Client: The target is single-stranded DNA-binding protein 1 from Streptomyces: MNETMICAVGNVATTPVFRDLANGPSVRFRLAVTARYWDREKNAWTDGHTNFFTVWANRQLATNASGSLAVGDPVVVQGRLKVRTDVREGQSRTSADIDAVAIGHDLARGTAAFRRTARTEASTSPPRPEPNWEVPAGGTPGEPVPEQRPDPVPVG

The starting minibinder is: GEEAERALRRIFDETLEDFEEDFGGPLSEDVERLAERFLEKVFEDFEEAFREFMEKAEGFEDEEEREDFQAFLIAYRMKYDHNEDLLEALRRNQ

Modelled complex:
Amino acid sequence: MNETMICAVGNVATTPVFRDLANGPSVRFRLAVTARYWDREKNAWTDGHTNFFTVWANRQLATNASGSLAVGDPVVVQGRLKVRTDVREGQSRTSADIDAVAIGHDLARGTAAFRRTARTEASTSPPRPEPNWEVPAGGTPGEPVPEQRPDPVPVG
Amino acid sequence: GEEAERALRRIFDETLEDFEEDFGGPLSEDVERLAERFLEKVFEDFEEAFREFMEKAEGFEDEEEREDFQAFLIAYRMKYDHNEDLLEALRRNQ
């Protein structure tokens, strides 16, 4: 397993295209990543080359990204890099694709409203046995006792 | 001002070059023509031009041309927003 994992910080450059495929939801968009470097002659930060990536996301990430992202949004994308060269009609075209693992708004550039994904019965794991702090007898674990949801933290 | 216009043109040229390097060729003739018209409006008012031309991007029937133009505009804006020399020149021309 020698996947190239990257973290790219940039801007959503195209309208995300969402498709509800037979194997699950999918989304694709382009990401523009402009390099910044310190220019000693100007004593200032300067923009350099812009790299363009094609970002792919699947399943729940695709649904959430489609509902959260708009063109221009500043984002952080973490995922697996794949570089492809396609030849079509005699023309060579190279693309840098990111199979996204995580996508988030770049909070250095603005604020974002967070809404937790609605819970589903996604886990089929049996309930974990609780440590028996209260009852020394019995030994048979019942349902998990604490029904505590973490309260959402208000984000300022 | 003349200083600001040179910076705006430089950003335009750099953005076009970045596309050529990443996608193995220039933008289509139709996309390039629209990008040149965008630059003409940028000399007058960047925010208005950007808003207008992002809307015009939706007018491309071809998905690849639409995405190329959108990506061009976004890349341009990123260089515009971060260009301290341009911001200085704009302040001098007030």

Consultant: All structures and binding outcomes here are computed predictions, not laboratory measurements.

Client: Binder K79, in helix 4, rests against target T34 and hydrogen-bonds to the backbone of G48. Could you tell me whether K79->P improves affinity?

Consultant: No, predicted affinity drops, so the starting sequence remains the working design. Proline only grazes target D47, and binder D18 loses its packing and a hydrogen bond with target T50. Lacking a backbone NH, proline probably distorts the helix.

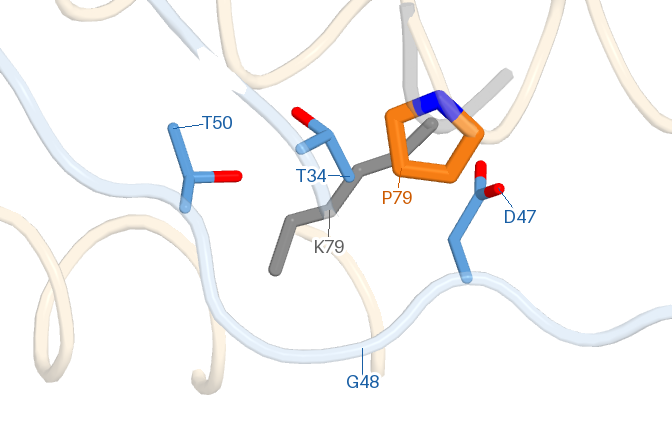
K79->P near target T34, D47, G48 and T50, with the old side chain gray, the new one orange and target residues blue. Throughout, dashed lines are the polar contacts of just the one model drawn; a bond that most other predictions lack is treated as absent in the text.

Client: Binder D22, in helix 1, hydrogen-bonds to target H49 and the backbone of F52, and also leans on F52. What happens to binding with D22->N?

Consultant: It likely goes up, and N22 joins the working design. It keeps both contacts with target F52 and adds packing against N51, though its H49 bond goes. Binder F23 gains a backbone hydrogen bond with target T94. A neutral amide, able to donate as well as accept hydrogen bonds, may suit this target strand better than a carboxylate.

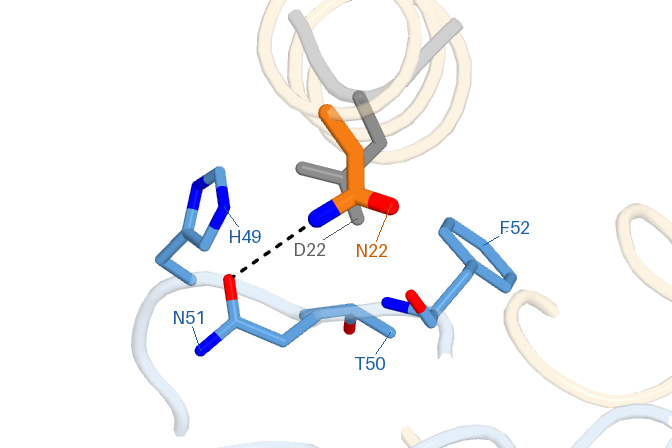
D22->N beside target H49, T50, N51 and F52.

Client: In helix 4, Q70 touches target T14 and hydrogen-bonds to T15, M78 meets target N11, and K79 reaches target T34 and G48. Is the binder improved by Q70->S, M78->L and K79->Q?

Consultant: It appears not; predicted binding worsens sharply. S70 still touches target T14 but trades the T15 bonds for one to the A13 backbone. L78 stays on target N11, while Q79 moves to target D47. Serine may be too short to reach T15, though any of the three substitutions could contribute.

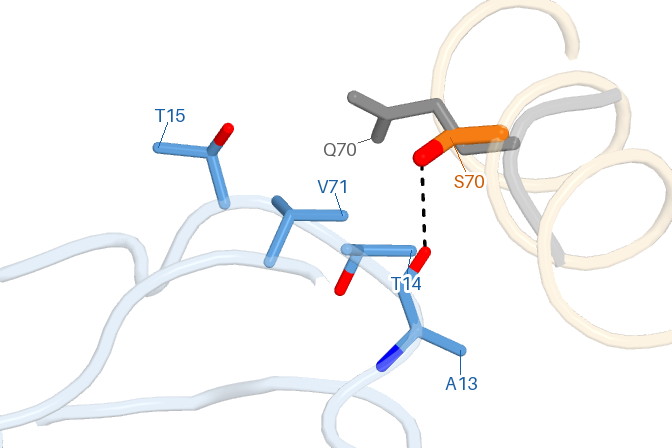
Q70->S with target A13, T14, T15 and V71.

Client: Binder F19 lies against target F52, E67 touches target T14 and forms salt bridges with R28 and R30, and K79 contacts target T34 and G48. Would you tell me whether F19->I, E67->H and K79->N improve affinity?

Consultant: No, predicted affinity drops steeply. The binder cannot be placed reliably on the target, so there are no new contacts to interpret. Removing a negative charge beside two arginines is one plausible cause.

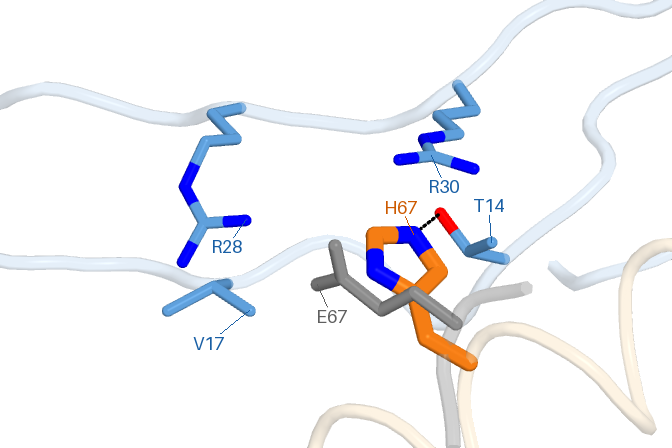
E67->H with target T14, V17, R28 and R30.

Client: The binder's loop residue G25 and helix 4 residue E84 have no stable target contact, while A71 touches target F52 and shares a backbone hydrogen bond with A13. What happens to binding with G25->E, A71->M and E84->R?

Consultant: It likely goes up, and all three enter the working design. E25 forms salt bridges with target R88 and R93, M71 lies against target R30 and F52, and R84 finds no partner. Binder D18 and N22 gain hydrogen bonds along target H49 and T50, although D68 loses its bridge to target R30 and K79 its bond to target G48. Charge pairing and methionine's longer nonpolar reach may both help, but this round cannot separate them.

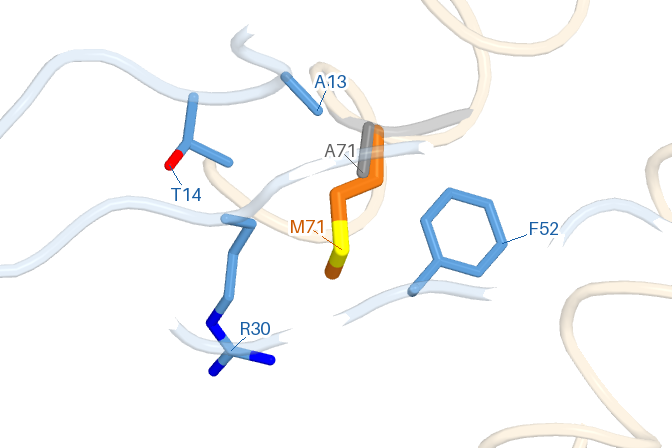
A71->M among target A13, T14, R30 and F52.

Client: Binder F19 and F23 both touch target F52, with F23 also meeting target R93 and the T94 backbone. Q70 holds target T14 and T15. Is the binder improved by F19->L, F23->Q and Q70->N?

Consultant: It appears not; modelled binding worsens. L19 still reaches target F52, but Q23 keeps only target R93, and N70 merely brushes target A13 and T14. Losing the ring at 23 and shortening the amide at 70 are both plausible costs.

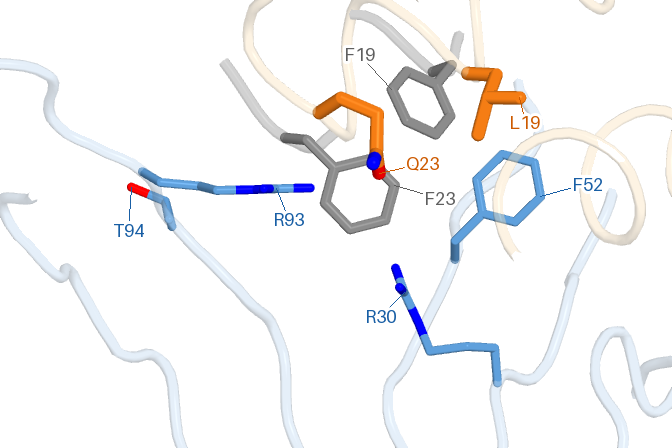
F23->Q and F19->L near target R30, F52, R93 and T94.

Client: Binder N83, in helix 4, hydrogen-bonds to target D47. Can you tell me whether N83->K improves affinity?

Consultant: No, predicted affinity is steady, and the working design keeps N83. Lysine makes no lasting contact, and binder K79 slips off target T34. That suggests neither lost contact matters much.

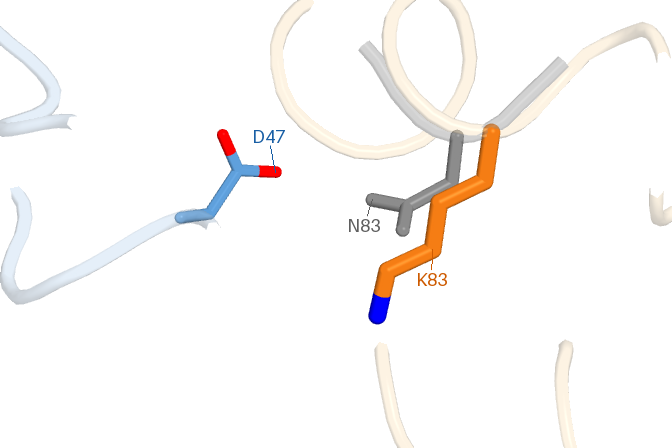
N83->K beside target D47.

Client: In helix 4, E64 pairs with target R88 and R93, E67 with target R28 and R30, and N83 with target D47. What happens to binding with E64->V, E67->D and N83->Y?

Consultant: It likely stays put, so none is kept. V64 only skims target R93 and Y83 has no stable partner, but D67 preserves both salt bridges and the contact with target T14. Either acid seems to serve at 67, and the charge at 64 looks dispensable in this combination.

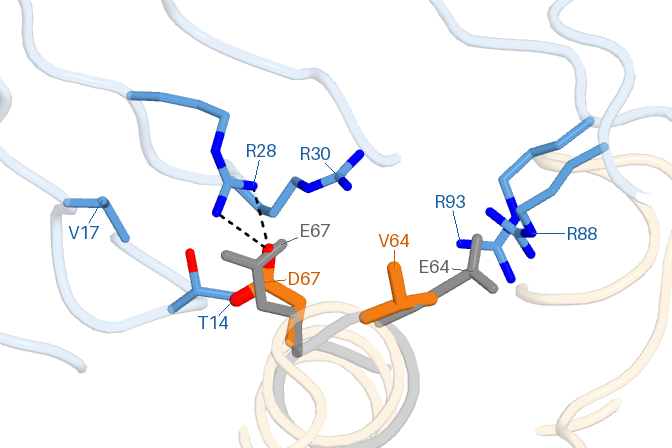
E67->D and E64->V with target T14, R28, R30, R88 and R93.

Client: Binder F23 contacts target F52, R93 and T94, E64 bridges target R88 and R93, and K79 touches target T34. Is the binder improved by F23->L, E64->D and K79->I?

Consultant: It appears not; computed binding worsens. L23 loses its hold on the target, D64 scarcely reaches target R88, and I79 shifts to target D47. Binder D18 and E21 also lose hydrogen bonds. Since earlier rounds tolerate losing those contacts at 64 and 79, I suspect the missing ring, though it is not tested alone.

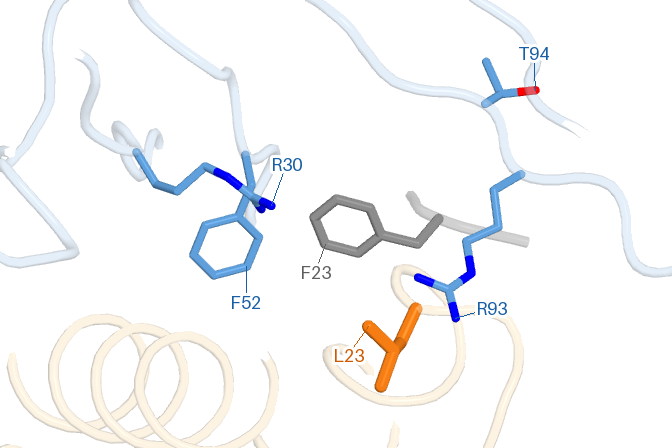
F23->L near target R30, F52, R93 and T94.

Client: Binder F19 and A75 meet target F52 from helices 1 and 4, and K79 rests on target T34. Could you say whether F19->Y, A75->L and K79->I improve affinity?

Consultant: No, predicted affinity falls a long way. Y19 and I79 have no lasting contacts, L75 sits against target T50 instead of F52, and binder D18 lets go of target H49. Binder E63 gains contacts with target V17 and R19, hinting that extra bulk around F52 shifts the binder.

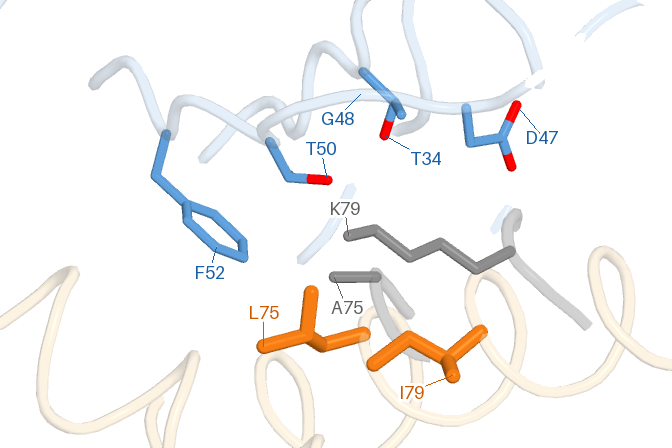
A75->L and K79->I with target T34, D47, G48, T50 and F52.

Client: Binder N22 hydrogen-bonds to target H49 and the T50 and F52 backbones, F23 contacts target F52, R93 and T94, and D68 pairs with target R93. What happens to binding with N22->E, F23->A and D68->Y?

Consultant: It likely goes down a great deal. E22 touches target F52 without those hydrogen bonds, while A23 and Y68 each have just a hydrogen bond with target R93. Binder E64 also loses its bridge to that arginine. Removing the amide and the ring together probably loosens helix 1, though each substitution's share is unknown.

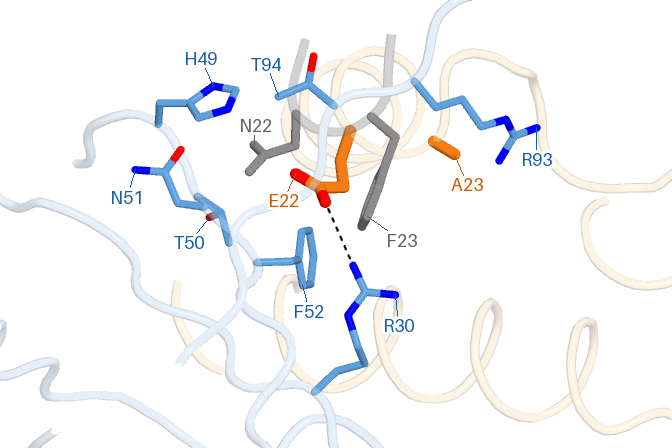
N22->E and F23->A with target H49, T50, N51, F52, R93 and T94.

Client: Binder E64 bridges target R88 and R93, E67 bridges target R28 and R30, and H82 nestles against target T34, R36 and D47. Is the binder improved by E64->I, E67->S and H82->D?

Consultant: It appears not; predicted binding worsens. I64 and S67 make only glancing contacts, and D82 keeps only target D47, another acid. That like-charge pairing and the lost bridges at 67 are likelier causes than position 64, where valine seems tolerated.

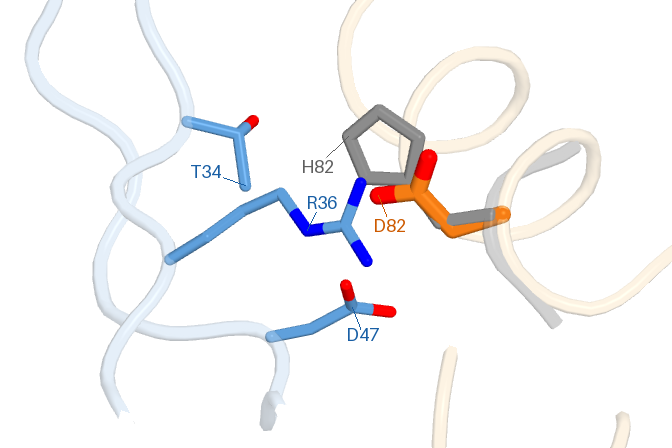
H82->D beside target T34, R36 and D47.

Client: Binder I74, in helix 4, sits against target A13 and V71. Would you tell me whether I74->A improves affinity?

Consultant: No, predicted affinity drops sharply. Alanine touches target A13 but no longer V71, and binder F23 and Q70 lose their bonds to the backbones of target T94 and T15. Isoleucine probably fills a small hydrophobic patch and steadies the wider interface.

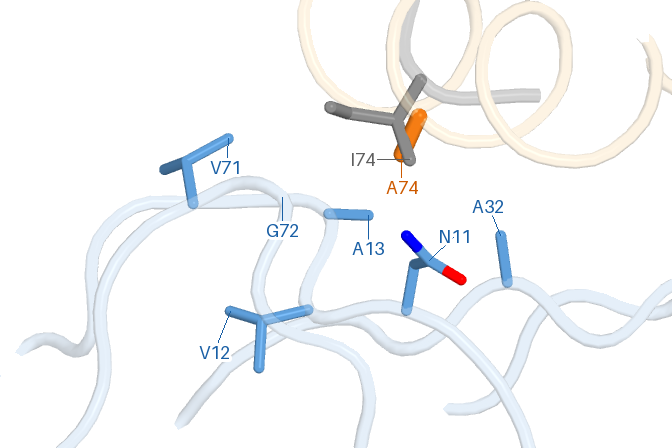
I74->A among target N11, V12, A13, A32, V71 and G72.

Client: Binder L87, further along helix 4, has no stable target contact. What happens to binding with L87->I?

Consultant: It likely stays put, and leucine is retained. Isoleucine makes no lasting contact either, so this mild substitution presumably leaves the interface alone.

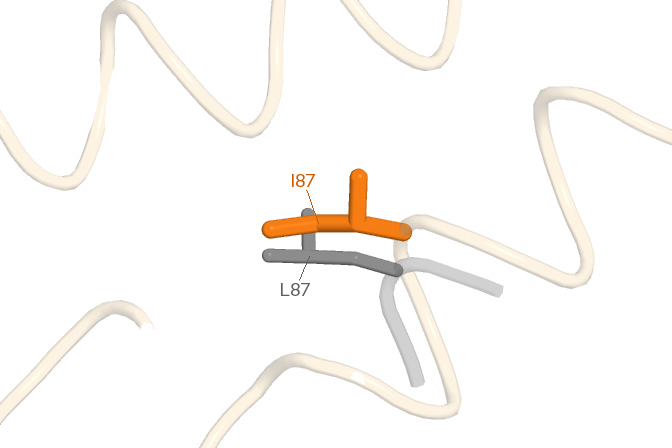
L87->I, with no target residue close enough to draw.

Client: Returning to binder I74, which rests on target A13 and V71, is the binder improved by I74->F?

Consultant: It appears not; modelled binding worsens greatly. The ring keeps both contacts and adds target G72, but binder Q70 loses its hydrogen bonds to target T15. Taken with alanine, this suggests a site with a narrow size preference, where a large ring displaces neighbouring contacts.

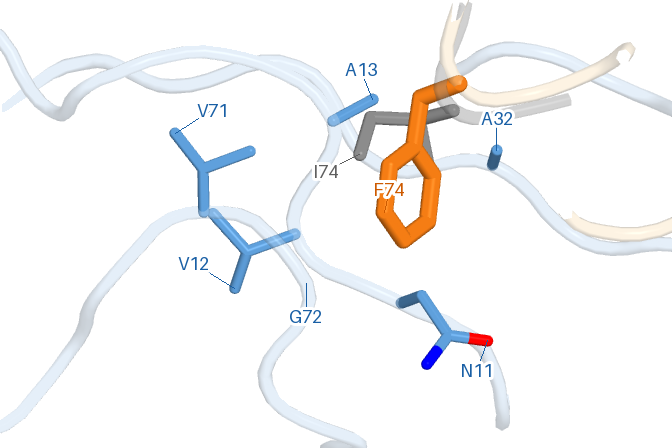
I74->F among target N11, V12, A13, A32, V71 and G72.

Client: Binder E25 and E64 both bridge target R88 and R93, and I74 meets target A13 and V71. Can you say whether E25->R, E64->K and I74->F improve affinity?

Consultant: No, predicted affinity drops heavily. R25 and K64 put positive charges beside target R93, which loses its contacts with binder F23 and D68. F74 again adds target G72. Repulsion probably hurts, but I74->F causes a large predicted loss alone, so the cost of the charge reversals is uncertain.

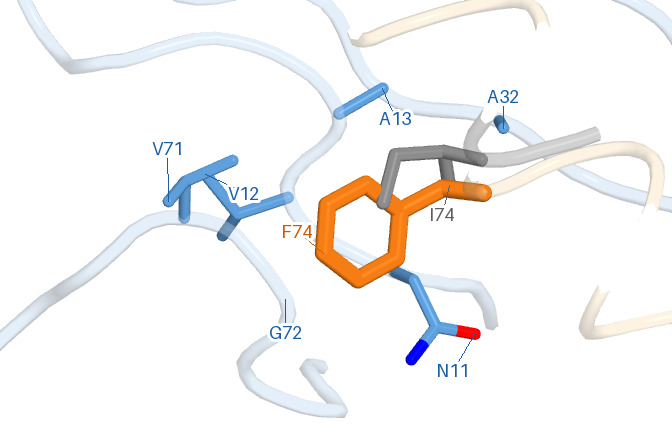
I74->F, one of this round's substitutions, near target A13, V71 and G72.

Client: Which design comes out best overall?

Consultant: The working design carrying D22->N, G25->E, A71->M and E84->R. It is predicted to bind far better than the start, with a confidently modelled interface.

Its sequence is: GEEAERALRRIFDETLEDFEENFGEPLSEDVERLAERFLEKVFEDFEEAFREFMEKAEGFEDEEEREDFQMFLIAYRMKYDHNRDLLEALRRNQ

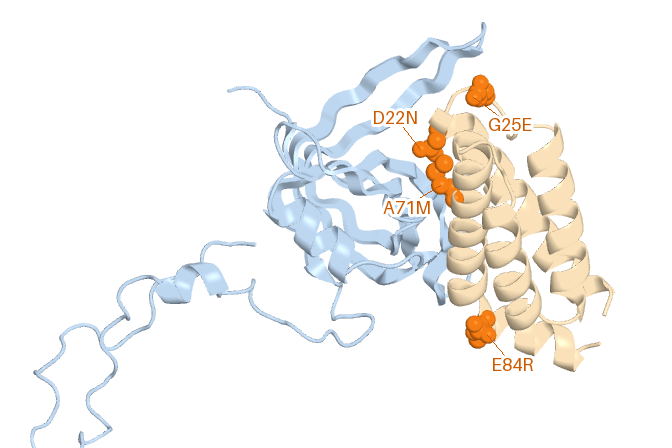
The whole final complex, with the target pale blue, the binder pale orange and side chains that differ from the start as orange spheres.

Client: What does this target want from a binder?

Consultant: The predictions favor closely fitted nonpolar side chains. The clearest case is isoleucine at binder position 74, against target A13 and V71. Around target F52 they favor binder F19, F23, M71 and a small A75, although that evidence comes from combined substitutions.

Along the target strand from H49 to F52, they favor asparagine over aspartate at binder position 22, with D18 adding hydrogen bonds. More tentatively, they favor Q70 reaching target T15, H82 beside target D47, an acid at 67 for target R28 and R30, and glutamate at 25 for target R88 and R93. Binder positions 83 and 87, and perhaps 64, look more forgiving.

The predictions argue against proline at binder position 79 and against a much smaller or larger residue at 74. Less firmly, they argue against removing the ring at 23, crowding target F52, or placing positive charges opposite the target's arginines.